The target is the FlgN protein from an unclassified Treponema.

Target sequence: MNEEFKIILEDENNLLDHITEEQSALRLAVEKKNWNDLMTSISEINLMSDAFKTLDTRREKLQKSINRDELASYSETLLNLRSKLLKCKAENKAFASYVSISRSFIQQVVEKALPQSRNKNYSRTGHIVQPQPQSVVVNQLF

Starting minibinder: DDDEDERRRRRREEELREIVRELKEYYDKYPNNPDGILMFFALAQRIARFLEILSRAGRSGGSSREDDEELEELRKEMRKRLEMIRRFFGALE

This is the structural model for those sequences.
């Protein structure tokens, strides 16, 4: 039982390290405008984020069954995991903000380039069909 | 000279509108695809720069040789990025 908890913490730590590495690759892909690498990095981050969510659900359940003295022995490991997770979440949030700004810029450019087009239909479509765009990107990455 | 410059300007504006119309079609169809949005953004950056140069040249009474070279490079880049968009979303069919 305690062995499973230790293994899950190790697996979570390794996943967060790999996610961090891929987030760095994502930044580089944006900077170098390498869109194939960008698509690869987003896919890898999503896959690893899904794996992390599954592990973390199991971690939460096991943690409730661990006595206080034994849980204290994991205190430093849990703090390190929390720190890594917060850094990964901050990076995802920065990327989600970049996507949101990018969407606004695309609309402005299209409207400027085609001022006589049916721009009114954009507004109607945007109000009815869009789920929360930041929620979709951020939740899928974490 | 003047007629050739006007004909070239019209051709550039027509090509730009075709590229933007196609971008709009993909953007309208895939507004929430995060990979798509980043590709659309890269194309939109080139379109915005192209528009900026065209607007500047219009106010100056014509484009310089440096402007013409940059416009041609931007045109090539816009076509390349539009092709990437076509391939990406064509594979999702």
């Amino acid at each position: 039982m305690n062995e499973e908890f230790k293994i899950i913490l190790e697996d979570e730590n390794n996943l967060l390290d790999h996610i961090t590495e891929e987030q760095s690759a994502l930044r580089l892909a944006v900077e170098k405008k390498n869109w194939n690498d960008l698509m690869t990095s987003i896919s890898e981050i999503n896959l690893m984020s899904d794996a992390f969510k599954t592990l973390d659900t199991r971690r939460e359940k096991l943690q409730k069954s661990i006595n206080r003295d034994e849980l204290a022995s994991y205190s430093e490991t849990l703090l390190n995991l929390r720190s890594k997770l917060l850094k990964c979440k901050a990076e995802n949030k920065a990327f989600a903000s970049y996507v949101s700004i990018s969407r606004s810029f695309i609309q402005q450019v299209v409207e400027k380039a085609l001022p006589q087009s049916r721009n009114k239909n954009y507004s109607r479509t945007g109000h009815i069909v869009q789920p929360q765009p930041q929620s979709v990107v951020v939740n899928q990455l974490f | 000279d003047d007629d050739e410059d006007e004909r070239r300007r019209r051709r550039r504006e027509e090509e730009l509108r075709e590229i933007v119309r196609e971008l709009k079609e993909y953007y309208d169809k895939y507004p929430n695809n995060p990979d798509g949005i980043l590709m659309f953004f890269a194309l939109a950056q080139r379109i915005a720069r192209f528009l900026e140069i065209l607007s500047r040249a219009g106010r100056s009474g014509g484009s310089s040789r440096e402007d013409d070279e940059e416009l041609e490079e931007l045109r090539k880049e816009m076509r390349k990025r539009l092709e990437m968009i076509r391939r990406f979303f064509g594979a999702l069919e």

All structures and binding changes here are computed predictions for each variant, not measurements.

## Trial 1: Ala44Gly

Ala44Gly seems to diminish predicted affinity. In the starting design, our first template, Ala44 on helix 2 rests against the target's Phe105, Ile106 and Val109. With glycine, the binder cannot be placed reliably. Losing the methyl group probably empties a small hydrophobic space and loosens the helix.

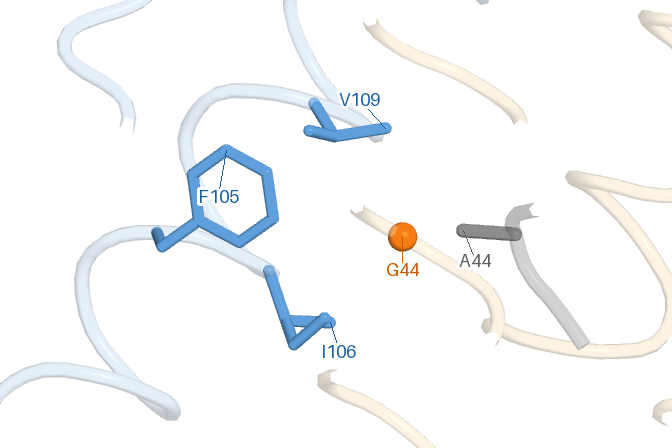
Ala44Gly beside Phe105, Ile106 and Val109, with the old side chain gray, the new one orange and target residues blue. These views use one predicted model apiece and draw its polar contacts as dashes; the discussion ignores those that don't recur across predictions.

## Trial 2: Arg17Ala

Variant Arg17Ala behaves as the template's equal in predicted binding. On helix 1, Arg17 lies against target Leu114, whereas alanine meets neighboring Pro115. Binder Tyr27 also gains a hydrogen bond to target Gln107. The long, charged side chain appears dispensable, though the template stays unchanged.

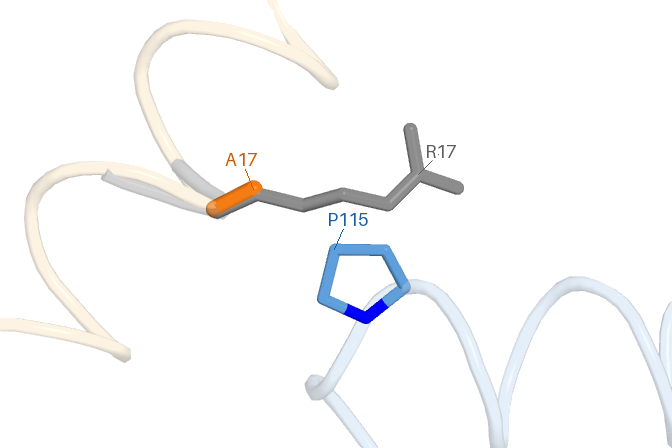
Arg17Ala near target Pro115, with the old binder overlaid on the new pose.

## Trial 3: Leu23Met

All told, the Leu23Met variant is predicted to bind the target no differently. Leu23 on helix 1 only grazes target Val110, and methionine grazes Ile106 too. The pose shifts, bringing binder Met39 against target Trp35 and parting binder Leu38 from target Phe95. These changes may offset each other.

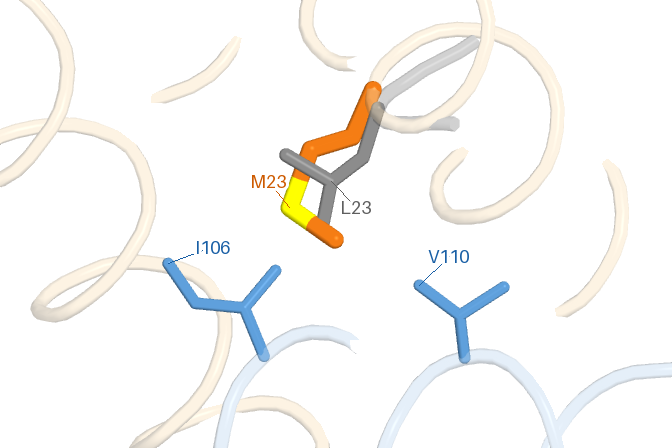
Leu23Met near target Ile106 and Val110, with the old binder overlaid on the new pose.

## Trial 4: Phe40Met

The binder is changed by Phe40Met, and a large enhancement of predicted binding follows. Both side chains reach from helix 2 to target Ile106, so the new contacts lie elsewhere: binder Pro34 and Leu38 meet target Val99, and binder Ile37 meets target Ser102. Flexible methionine may let the helix settle better than a rigid ring does. This variant becomes the template.

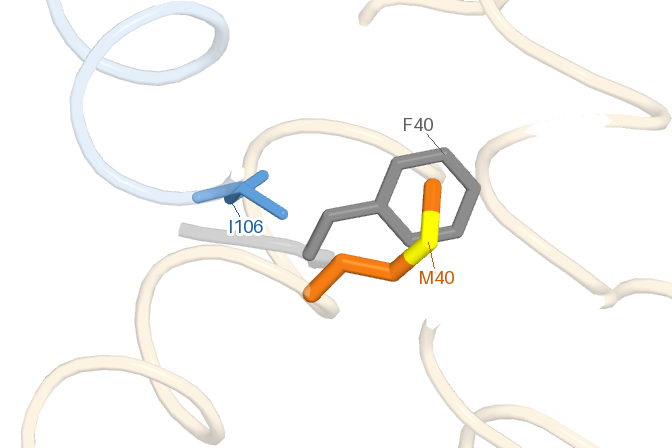
Phe40Met beside target Ile106.

## Trial 5: Pro34Val/Phe41Ala

Pro34Val/Phe41Ala seems to enhance modelled affinity. At the start of helix 2, valine keeps proline's contact with target Val99, adds Phe95 and exchanges Val137 for Val138. Ala41 retains target Ser102 and Ile106 but gives up Phe105, and binder Leu38 leaves target Val99. Better hydrophobic packing at 34 or less crowding at 41 could be responsible. Both mutations are carried forward.

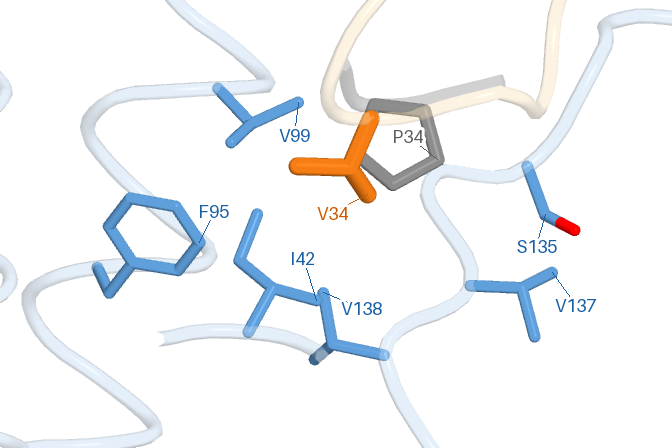
Pro34Val among target residues including Phe95, Val99, Val137 and Val138.

## Trial 6: Tyr27Thr/Ala42Gly

Variant Tyr27Thr/Ala42Gly behaves as a compromised binder in the prediction. Tyr27 on helix 1 covers target Arg103, Ile106 and Gln107, while threonine just brushes Ile106. On helix 2, glycine loses Ala42's contacts with target Lys33 and Trp35. Binder Leu23 also replaces Ile37 against target Ile106. Both mutations remove packing surface, so either could explain the decline.

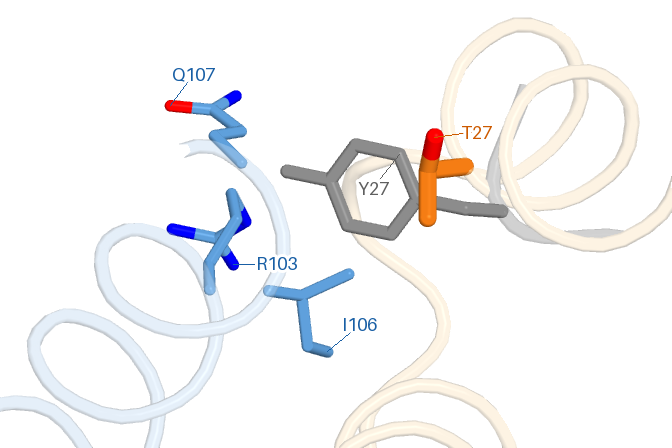
Tyr27Thr beside target Arg103, Ile106 and Gln107.

## Trial 7: Ala41Lys

Overall, the Ala41Lys variant is expected to bind the target more strongly. Lysine keeps alanine's contacts with target Ser102 and Ile106 and adds a hydrogen bond to Tyr98, although binder Met40 draws away from Ile106. The site seems to suit a long carbon chain with a polar tip. Lys41 joins the template.

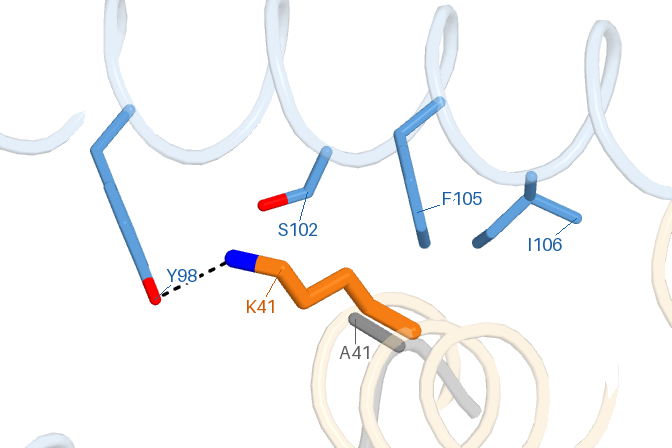
Ala41Lys with target Tyr98, Ser102, Phe105 and Ile106.

## Trial 8: Lys24Gln/Pro31Gly

The binder takes on Lys24Gln/Pro31Gly, and its predicted binding is impaired. On helix 1, glutamine keeps Lys24's contact with target Val110 but loses Asn119. In the following loop, Gly31 preserves the backbone hydrogen bond to target Arg103. Glycine may make the loop too mobile, but the two mutations' effects cannot be separated here.

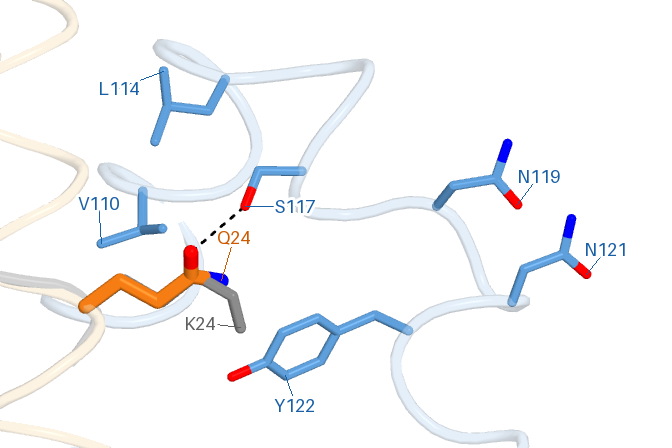
Lys24Gln near target residues including Val110, Leu114 and Asn119.

## Trial 9: Lys24His

Lys24His seems to leave predicted affinity intact. Like glutamine, histidine stays against target Val110 and loses Asn119. Neither the Asn119 contact nor lysine itself therefore looks essential, which casts some suspicion on Gly31 in the previous trial. The template keeps Lys24.

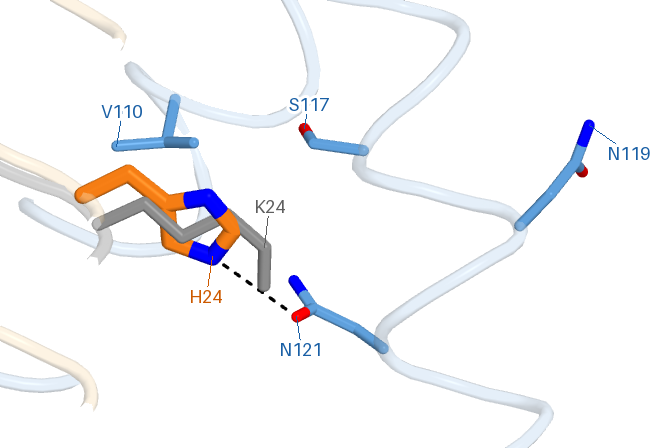
Lys24His near target Val110, Ser117, Asn119 and Asn121.

## Trial 10: Tyr30His/Ile37Asn

Variant Tyr30His/Ile37Asn is modelled as a severely compromised binder. Loop residue Tyr30 has no lasting target contact, and histidine only skims target Arg103. On helix 2, Ile37 packs against target Arg103 and Ile106; asparagine trades Ile106 for Val99 and hydrogen-bonds to Arg103. Binder Met39 also leaves target Trp35. A polar amide in a largely hydrophobic patch is a plausible cause, though His30 may contribute.

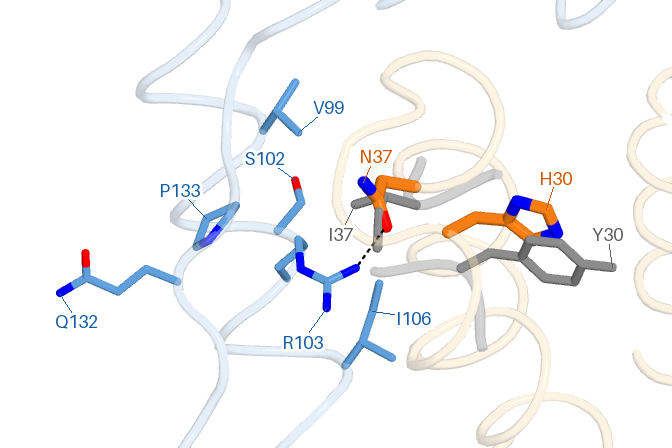
Ile37Asn and Tyr30His near target residues including Val99, Arg103 and Ile106.

## Trial 11: Pro31Ser

On balance, the Pro31Ser variant binds much like the template in the prediction. Serine keeps the hydrogen bond to target Arg103, which uses the binder's backbone and so needs no particular side chain. Proline's rigid ring is apparently optional, though it stays in the template.

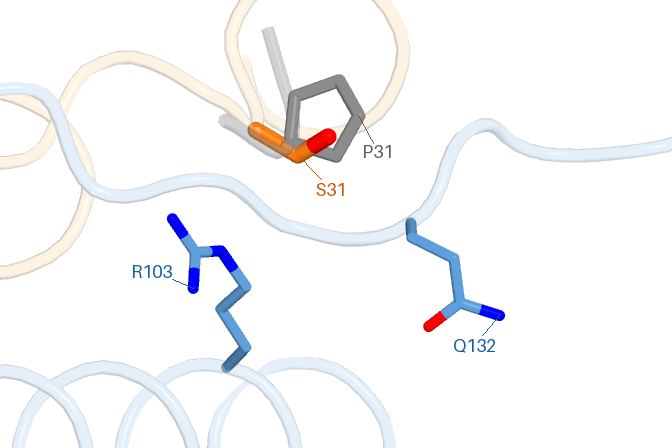
Pro31Ser near target Arg103 and Gln132.

## Trial 12: Tyr27Asn/Val34Met

The binder receives Tyr27Asn/Val34Met, and a large loss of predicted binding follows. Asn27 touches target Ile106 and hydrogen-bonds to Gln107, but loses tyrosine's packing on Arg103 and its hydrogen bond to that residue's backbone. Met34 keeps valine's contacts with target Ile42, Phe95 and Val99, adding Val136 and Val138. As in trial 6, losing the tyrosine is a likely cause, but again a second mutation accompanies it.

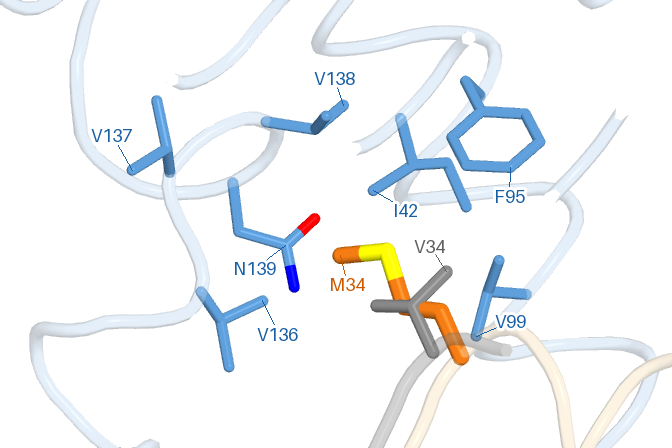
Val34Met among target residues including Ile42, Phe95, Val99, Val136 and Val138.

## Trial 13: Met40Phe

Met40Phe seems to lower computed affinity. The restored ring sits against target Ile106, which methionine hardly reaches in this template. Binder Asp35 gains contact with target Leu38, and binder Leu38 replaces Ala42 against target Trp35. The contacts do not clearly explain the loss, but it agrees with trial 4 in favoring methionine.

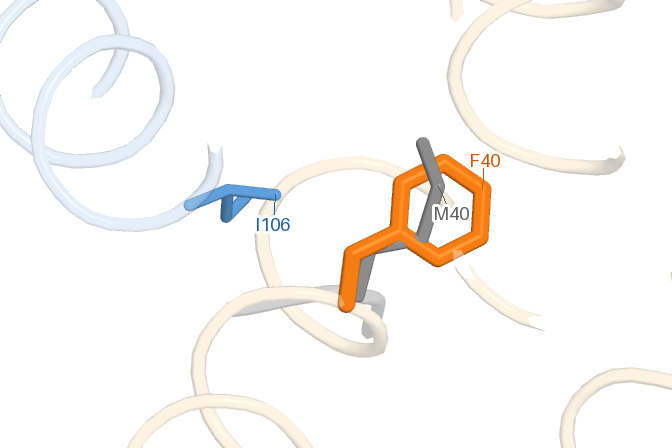
Met40Phe beside target Ile106.

## Trial 14: Leu23Phe

Variant Leu23Phe behaves as a weaker binder in the model. Leucine lies against target Val110, and phenylalanine adds Ile106, so no lost contact accounts for the result. Since methionine was tolerated earlier, the rigid ring may simply fit poorly here.

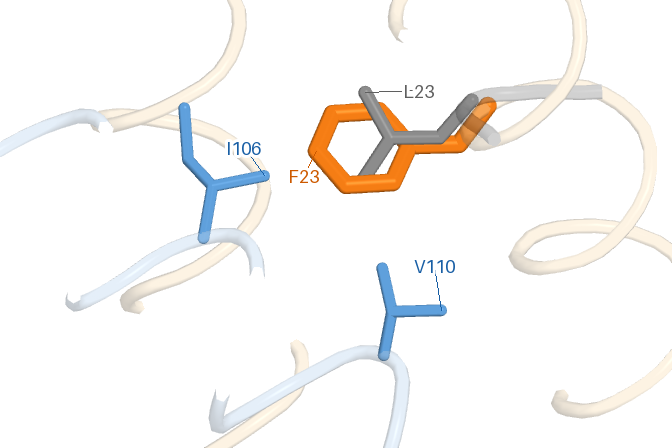
Leu23Phe beside target Ile106 and Val110.

## Trial 15: Arg21Glu

All told, the Arg21Glu variant is expected to bind as the template does. Both side chains extend from helix 1 to target Leu114, and binder Met40 regains target Ile106. Reversing the charge has little effect, suggesting that this contact relies on the side chain's carbon atoms. Arg21 stays.

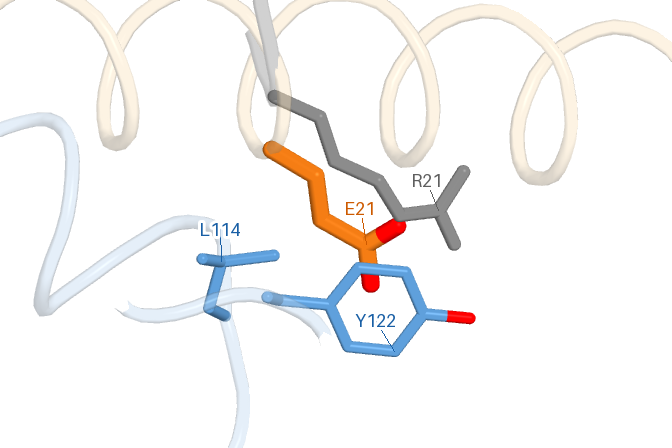
Arg21Glu near target Leu114 and Tyr122.

## Trial 16: Asn33His

The binder is altered by Asn33His, with a drop in predicted binding. Neither residue makes a persistent target contact, so the interface offers no explanation. Asparagine often caps the start of a helix, and may do so here in the loop just before helix 2.

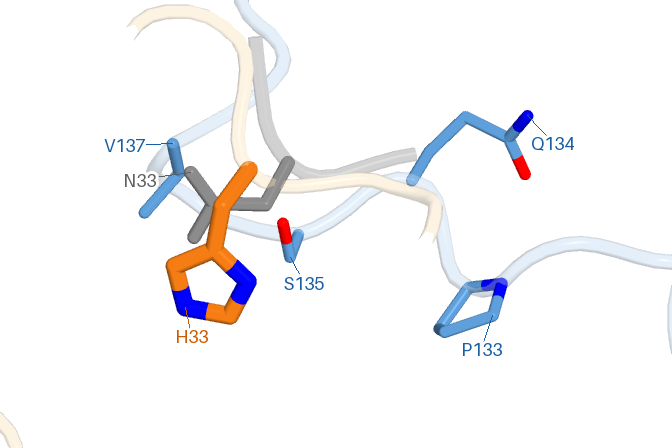
Asn33His near target Pro133, Gln134, Ser135 and Val137.

## Trial 17: Asp35Val

Asp35Val seems to raise predicted affinity. Early in helix 2, aspartate lies against target Met39, while valine contacts both Met39 and Leu38 of the target. A nonpolar side chain probably suits this pair better than a carboxylate, which is costly to shield from water. On helix 1, Arg17 gains target Pro115 as Arg21 slips from target Leu114. Val35 enters the template.

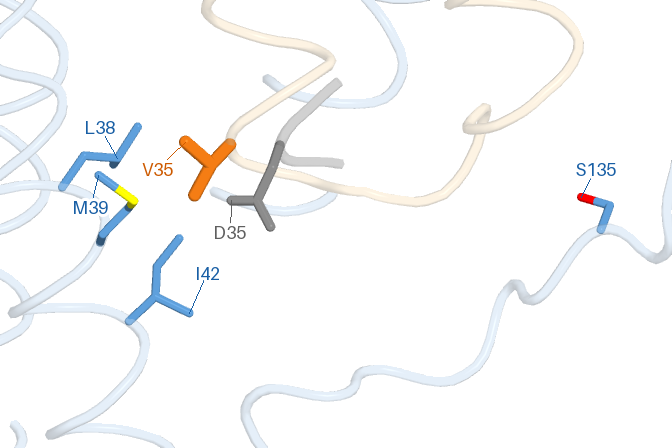
Asp35Val with target Leu38, Met39, Ile42 and Ser135.

## Trial 18: Arg21Tyr

Variant Arg21Tyr is predicted to be equivalent to the template. Tyrosine rests on target Leu114, which arginine now only brushes. Together with the glutamate result, this suggests that position 21 contributes little, and the mutation is not kept.

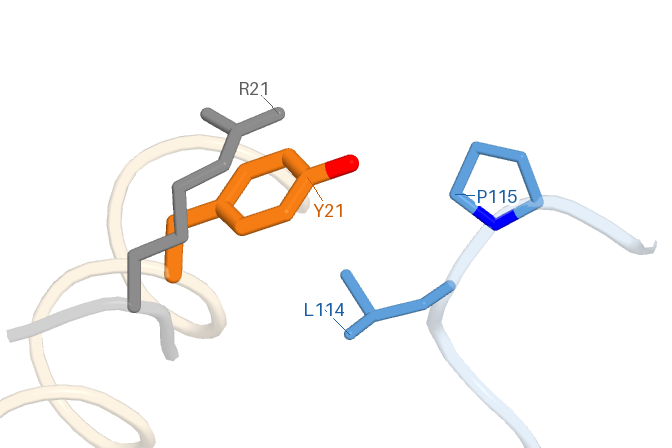
Arg21Tyr near target Leu114 and Pro115.

## Trial 19: Val34Tyr

Taken as a whole, the Val34Tyr variant shows about the same predicted binding. Tyrosine keeps valine's contacts with target Phe95 and Val99 and adds Ala96, Val137 and Asn139, while binder Leu38 gains target Trp35 and Val99. The site evidently has room for a large side chain, but the extra contacts bring no clear benefit. Val34 remains.

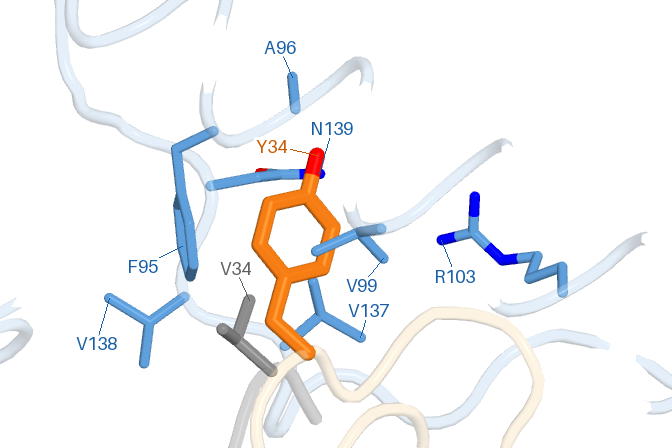
Val34Tyr among target residues including Phe95, Ala96, Val99, Val137 and Asn139.

## The resulting design

The best design comes from trial 17 and carries Pro34Val/Asp35Val/Phe40Met/Phe41Lys relative to the start. It is predicted to bind far better than the starting design, with a confidently modelled interface.

Final sequence: DDDEDERRRRRREEELREIVRELKEYYDKYPNNVVGILMMKALAQRIARFLEILSRAGRSGGSSREDDEELEELRKEMRKRLEMIRRFFGALE

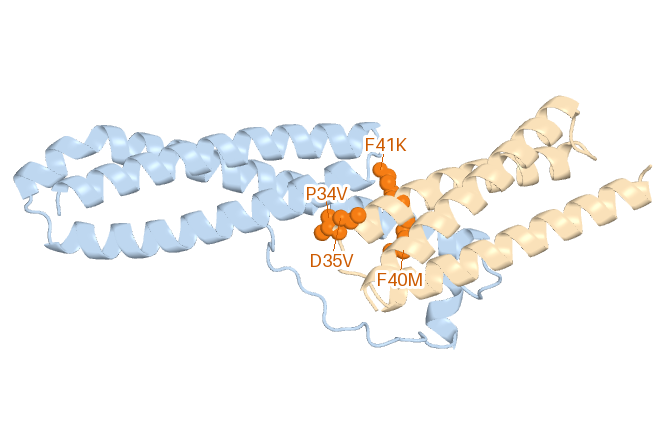
The final complex, with the target pale blue, the binder pale orange and side chains that differ from the start shown as orange spheres.

## What the target wants

The predictions favor a mostly hydrophobic face on binder helix 2. Val34 covers target Phe95 and Val99, Val35 covers target Leu38 and Met39, and Ile37 meets target Arg103 and Ile106. Position 40 prefers methionine to phenylalanine. Position 41 does well with lysine, which packs along target Ser102 and Ile106 and hydrogen-bonds to Tyr98. Alanines at 42 and 44 sit against target Trp35 and the Phe105, Ile106 and Val109 patch, respectively.

On binder helix 1, Tyr27 looks worth keeping for its packing and its hydrogen bond to the backbone of target Arg103, although it is only ever replaced in double mutants. Val20, never mutated, covers target Val110, Ala113 and Leu114. Binder positions 17, 21, 24 and 31 tolerate the single substitutions tried.

The predictions disfavor glycine at binder position 44, aspartate at 35, phenylalanine at 23 or 40, and histidine at 33. Double mutants also argue, less directly, against small polar residues at 27, asparagine at 37 and glycine at 31 or 42. Fit appears to matter more than bulk, since larger side chains that add contacts often leave predicted binding unchanged or worse.